A nanobody against carbon monoxide dehydrogenase subunit G

The target is carbon monoxide dehydrogenase subunit G from Pseudonocardiaceae, or possibly one domain of it.

Target sequence: MITLTGRFDTPADAAALLALHGGPEALAAVPTLRGVRRDASGGIRAAFSPRGTFVPMPFALTVSVERASATGAQLAVRATRGQTAVDVQLRLGFEPSTSGTTVSWAADVSVRGTGATVGQRVVRDLVYAAIDEILRDTAAVA

Starting nanobody sequence: QVQLQESGGGLVQAGGSLRLSCAASGNTSGIGDMGWYRQAPGKEREFVAAISWDGLTAYADSVKGRFTISRDNAKNTVYLQMNSLKPEDTAVYYCASGYRGYWGQGTQVTVSS

Here is the predicted structure of the unmutated complex.
Amino acid sequence: MITLTGRFDTPADAAALLALHGGPEALAAVPTLRGVRRDASGGIRAAFSPRGTFVPMPFALTVSVERASATGAQLAVRATRGQTAVDVQLRLGFEPSTSGTTVSWAADVSVRGTGATVGQRVVRDLVYAAIDEILRDTAAVA
Amino acid sequence: QVQLQESGGGLVQAGGSLRLSCAASGNTSGIGDMGWYRQAPGKEREFVAAISWDGLTAYADSVKGRFTISRDNAKNTVYLQMNSLKPEDTAVYYCASGYRGYWGQGTQVTVSS
């Protein structure tokens, strides 16, 4: 289990950010995601190719909203490829600011299978970059 | 900044072997997939092999079964074992990081017939 945290500012207001988490439209604008769609259970599915991918096998990504409110959200994210599974419990907080919203996030990350043998520093860096980039790209469309 | 330094190139007879190394230094945070590309005189740079952070590999059809890519994440080093070399493998071989597009300076491999 690895715990990651980050934060950034966006001009989008908190209501716009919250509305994005309810649908696939914002995720479809993210360059590293393909085939973004809603599944029958109401979750979101996509193919995820991290920036700098040379090996042509994307992760199969699923996203479920577990909780959402005016001030934040909790998401369950699973990414799988080959013998690697990455599970992320992502908690988002939206705090109004004079120029928009400060987004804070915290992620509990579990890696299983072949990816678990890579060592925690490498996994931390790669997963942090992926979360930070996707969240910033999503916020930019709000 | 990341710096990539290739080594292990040289002159070898057809059927021989070479092992290339690519050491990454500097701020290697976030480095994921690593790969080898090559460029022969008068040709465009072409993909040779890649390895993901979690050990998945991909190879160009022209090198499958002859070349093996591997990595040592503790050393930030990627290797290319090249066996059964052919004159067509003659090229400058470049190491590349997928993240942020870093490239090494290249190492010459020459396969004589």

The site includes a target loop bearing T53, F54, V55 and M57, a polar patch at R81 and T84, and a hydrophobic surface around V118 and L126. Both chains are numbered sequentially, without an antibody numbering scheme. All structures and changes in binding are computed, not measured in the laboratory. Each variant is made from the best design so far, called the baseline.

The first variant combines L56Y, A96T and Y99K. In the starting binder, L56 of CDR2 lies against target M57 and R81, while in CDR3, A96 meets target F54 and Y99 grazes target R51, G52 and E133. What the substitutions produce is tighter predicted binding, and all three enter the baseline. Y56 keeps the leucine's contacts and adds a hydrogen bond to the backbone of target Q83, T96 stays against target F54, and K99 finds no lasting partner. The added bond may help, but no single substitution can be credited.

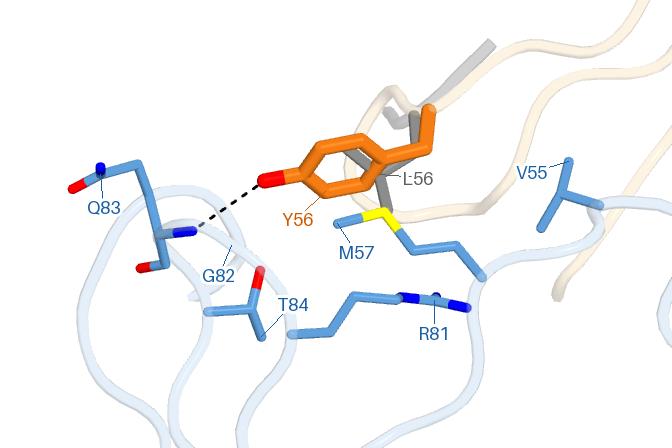
Binder L56Y, with the old side chain in gray, the new one in orange, and target residues including M57, R81 and Q83 in blue. Throughout, dashed lines are the polar contacts of just the one model drawn; the text counts only contacts that most of the models share.

The next variant carries S52Y, Y56L and K99R. Binder S52 rests on target V55, Y56 contacts target M57, R81 and Q83, and K99 is unengaged. Predicted binding after these substitutions is improved, and the variant becomes the baseline. Y52 reaches target F54 and M57 and hydrogen-bonds to the V55 backbone, while R99 bonds to the backbone of target R51 and forms a salt bridge with E133. Binder framework residues Y37 and F47 also close on target F54. Together these gains plausibly outweigh the lost bond to target Q83.

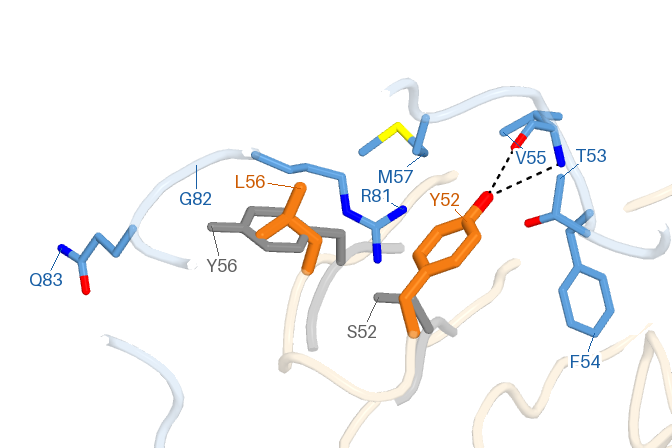
Binder Y56L and S52Y with target F54, V55, M57 and R81.

A50K replaces a small CDR2 side chain that touches target F54. After this substitution, the binder is expected to show a large loss in affinity relative to the baseline, so alanine stays. No reliable bound arrangement emerges. A long, charged lysine probably cannot fit where a methyl group meets an aromatic ring.

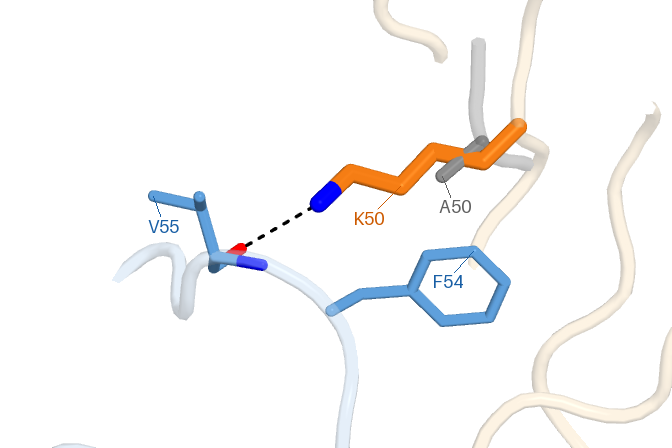
Binder A50K with target F54 and V55.

Y52R exchanges the tyrosine that lies against target F54 and M57 and bonds to the V55 backbone. The modelled interaction with the target suffers greatly, and the variant is set aside. The binder cannot be placed with confidence. Arginine can donate hydrogen bonds, but its flexible, charged chain is presumably a poor substitute for a ring on this nonpolar stretch.

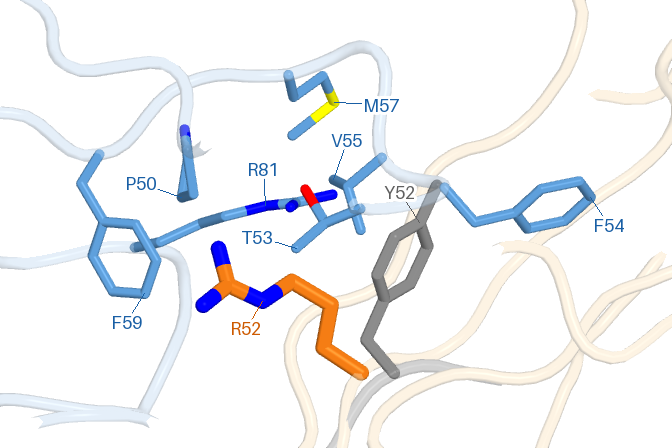
Binder Y52R with target F54, V55, M57 and R81.

W53A, S97K and R99Y come together. Binder W53 spans target F59, V111, V118, V123 and L126, with a backbone bond to T117; S97 brushes target F54; and R99 holds target R51 and E133. This form is predicted to grip the target far less tightly, and the baseline stands. Its contacts are uncertain. Losing the tryptophan's broad hydrophobic face is a likely cause, though the other substitutions may contribute.

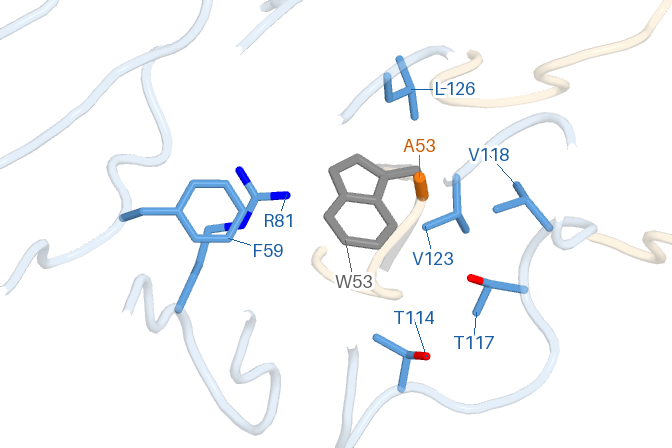
Binder W53A laid onto the earlier pose, with target F59, V118, V123 and L126.

Another variant joins D54P, G55Y and G98V. Binder D54 forms a salt bridge with target R81 and a hydrogen bond to T84, while G55 and G98 skim target T117 and F54, respectively. The result is much weaker predicted binding, and none is kept. No dependable complex is obtained. Proline cannot make the aspartate's polar contacts, and replacing two glycines may also strain the loops.

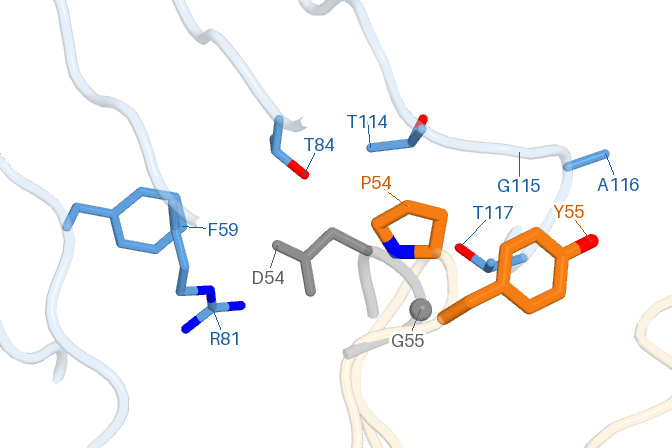
Binder D54P and G55Y laid onto the earlier pose, with target R81, T84 and T117.

G98L alone enlarges the CDR3 glycine at the edge of target F54. Computed binding after the substitution is reduced, and the baseline is retained. L98 makes a backbone hydrogen bond with target F54, but binder D33, F47 and A50 all lose their packing against that residue. Leucine seems bulky enough to shift the ring away from its other partners.

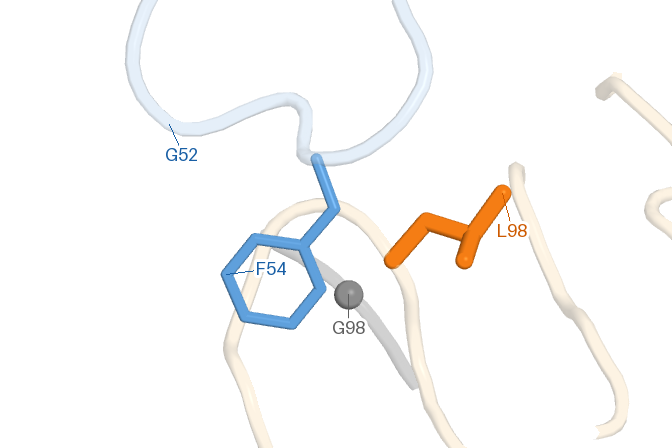
Binder G98L with target G52 and F54.

I31P, Y52D and R99P alter all three CDRs. Binder I31 lightly touches target V118 and V122, Y52 engages target F54, V55 and M57, and R99 links to target R51 and E133. The binder shows a steep loss in predicted affinity, and the substitutions are dropped. Its position is unresolved. Two well-connected side chains disappear at once, and the prolines may distort their loops.

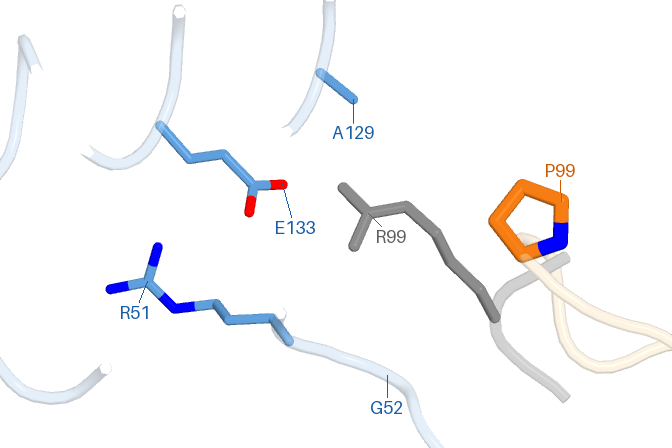
Binder R99P laid onto the earlier pose, with target R51, G52 and E133.

G35L adds a side chain where CDR1 only just reaches target F54. The modelled interaction suffers, so glycine remains. L35 does contact target F54 and V55, but binder D33, F47 and A50 again lose hold of the ring. As with G98L, the new contact appears to come at the expense of an existing fit.

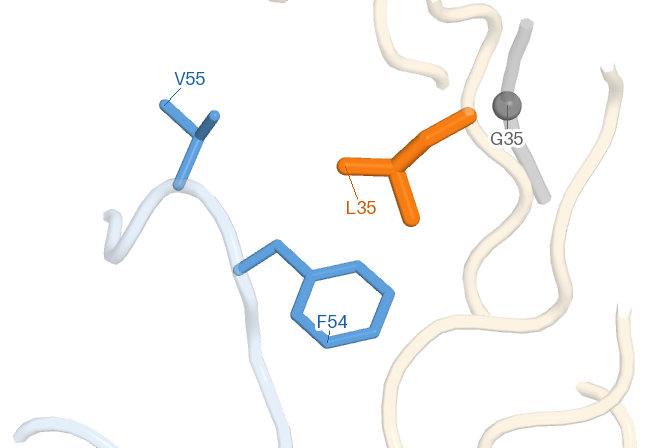
Binder G35L with target F54 and V55.

I31L, D33E and S97Y are tried as a group. Binder D33 sits against target F54, which S97 grazes, and I31 lies at the margin of target V118 and V122. This form is expected to hold the target less tightly and is not adopted. E33 scarcely meets target F54, neither L31 nor Y97 makes a steady contact, and binder N73 loses a hydrogen bond to the target T117 backbone. The longer acid may fit less well, but its effect is not isolated.

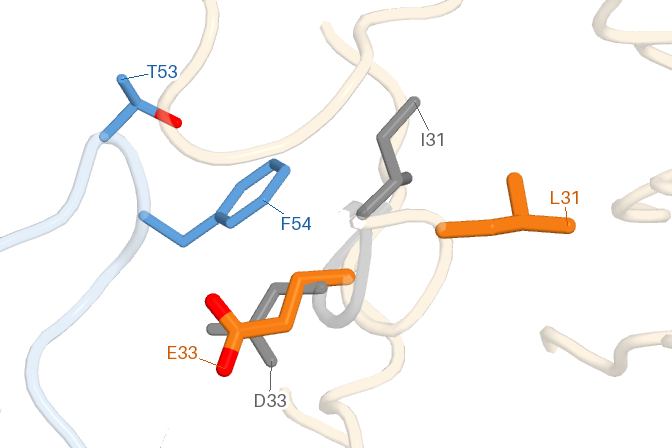
Binder D33E and I31L with target T53 and F54.

Y52V, G55L and L56I all fall in CDR2. Binder Y52 lines target F54, V55 and M57, G55 is just within reach of target T117, and L56 leans on target M57 and R81. What they produce is far weaker computed binding, leaving the baseline in place. No binding mode is clear. Valine lacks the tyrosine's reach and hydroxyl group, which may matter alongside any change in loop shape.

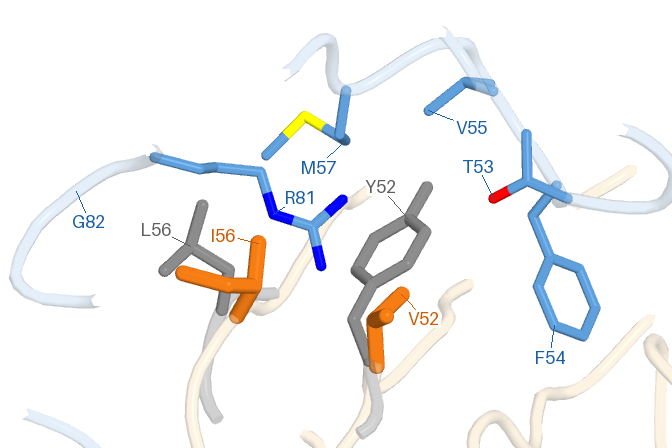
Binder Y52V and L56I laid onto the earlier pose, with target V55, M57 and R81.

G98A adds a methyl group to the glycine that skims target F54. Binding after this substitution is predicted to improve, and A98 joins the baseline. The alanine nestles against target T53 and F54, and binder D33 gains a hydrogen bond to target T53, although binder Y52 no longer packs against the F54 ring of the target. The contrast with leucine suggests a small gap that a methyl fills and a larger group crowds.

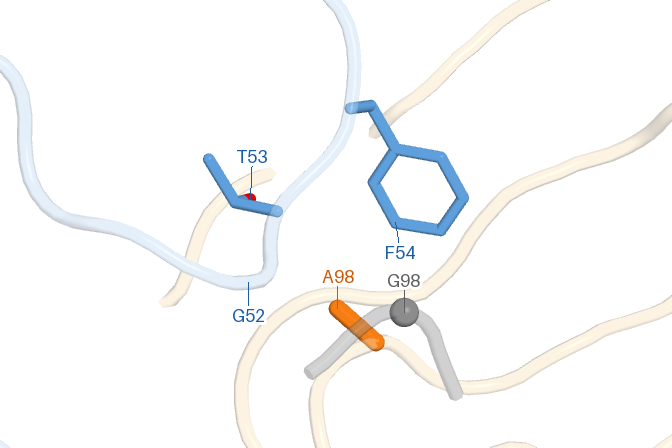
Binder G98A with target G52, T53 and F54.

I31F, G32E and D54L follow. Binder I31 and G32 make glancing contact around target V118 and V122, while D54 pairs with target R81 and T84. The binder is expected to lose much affinity relative to the baseline, which is kept. No trustworthy placement results. Leucine forfeits the salt bridge, and glutamate may bring charge against a hydrophobic surface; either could be responsible.

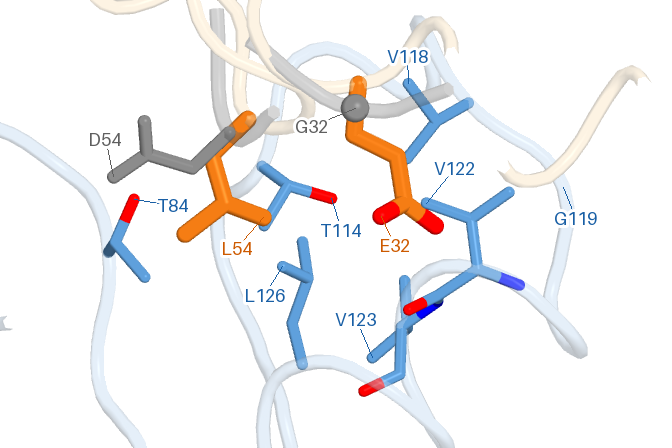
Binder D54L and G32E laid onto the earlier pose, with target T84, V118, V122 and L126.

S29G, W53F and R99E make up the next variant. Binder S29 brushes target R121 and V122, W53 covers the hydrophobic surface around target V118, and R99 contacts target G52 and E133. The predicted interaction suffers severely, and the variant is discarded. The binder sits differently, with G29 and F53 making no stable contact and E99 bonding to target Q83. A smaller ring and a like charge facing target E133 could both disfavor the earlier arrangement.

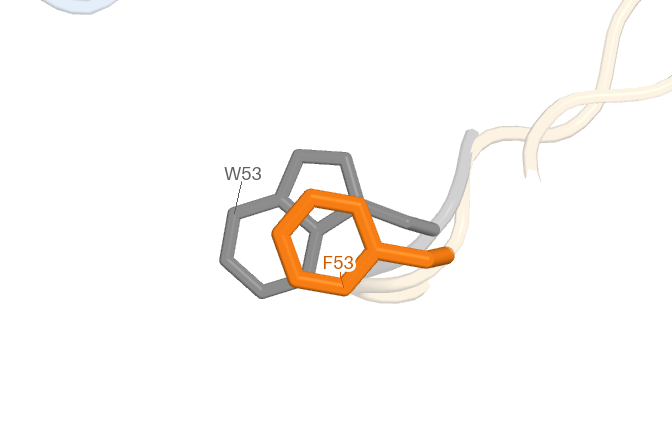
Binder W53F, with the old binder laid onto the new pose and no target residue near enough to draw.

S97V replaces a serine in faint contact with target F54. This form is predicted to grip the target about as tightly, and the baseline keeps serine. Valine touches the ring just as faintly, which suggests that neither side chain contributes much.

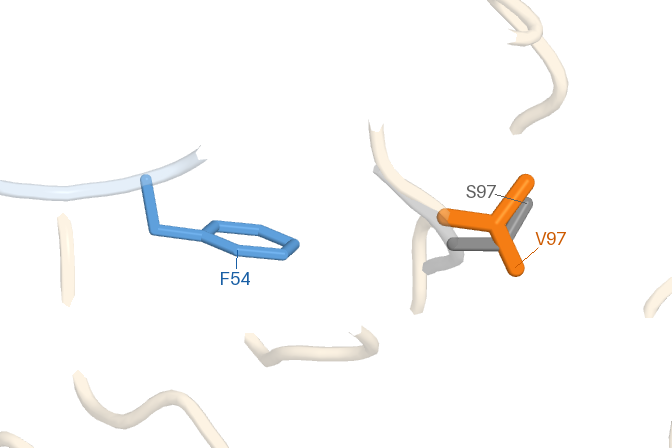
Binder S97V with target F54.

D33R, S97D and R99G redistribute charge. Binder D33 bonds to target T53 and rests on F54, S97 lies near that ring, and R99 engages target G52 and E133. The outcome is much weaker predicted binding, and the baseline is unchanged. The bound geometry is uncertain. Glycine gives up the salt bridge, and an arginine at binder position 33 may crowd the target loop.

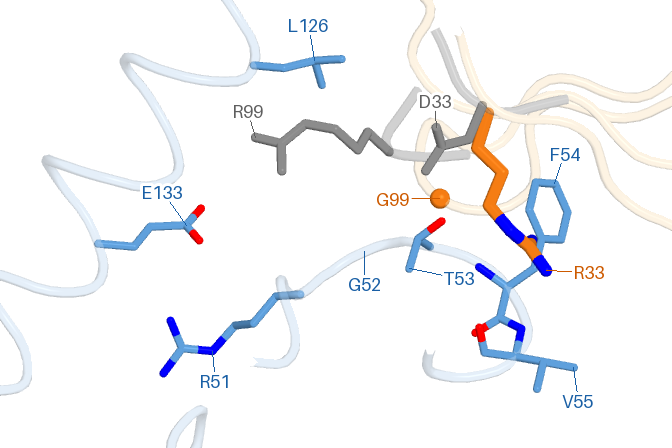
Binder R99G and D33R laid onto the earlier pose, with target G52, T53, F54 and E133.

The best design overall is the G98A variant, which differs from the start by S52Y, A96T, G98A and Y99R. Its predicted binding is far better than that of the starting nanobody, and its interface is modelled with moderate confidence.

Final sequence: QVQLQESGGGLVQAGGSLRLSCAASGNTSGIGDMGWYRQAPGKEREFVAAIYWDGLTAYADSVKGRFTISRDNAKNTVYLQMNSLKPEDTAVYYCTSARRGYWGQGTQVTVSS

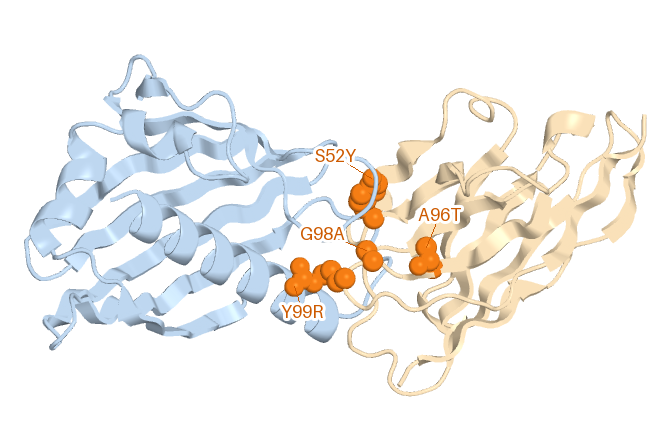
The final complex, with the target in pale blue, the binder in pale orange, and side chains that differ from the start as orange spheres.

The predictions favor a binder that encloses target F54 without crowding it. Binder Y37 and F47 supply aromatic walls, and the compact D33, A50, T96 and A98 complete the pocket, with G35 leaving room. Around it, the favored binder has tyrosine at 52 for target M57 and the V55 backbone, tryptophan at 53 for the hydrophobic surface, and leucine at 56 against target M57 and R81. Complementary charges flank these contacts, binder D54 facing target R81 and binder R99 facing target E133, although positions 53, 54, 56 and 99 are varied only in combinations. The predictions disfavor lysine at 50, arginine at 52, bulk at 35 or 98, and combinations that remove the tryptophan or either salt bridge.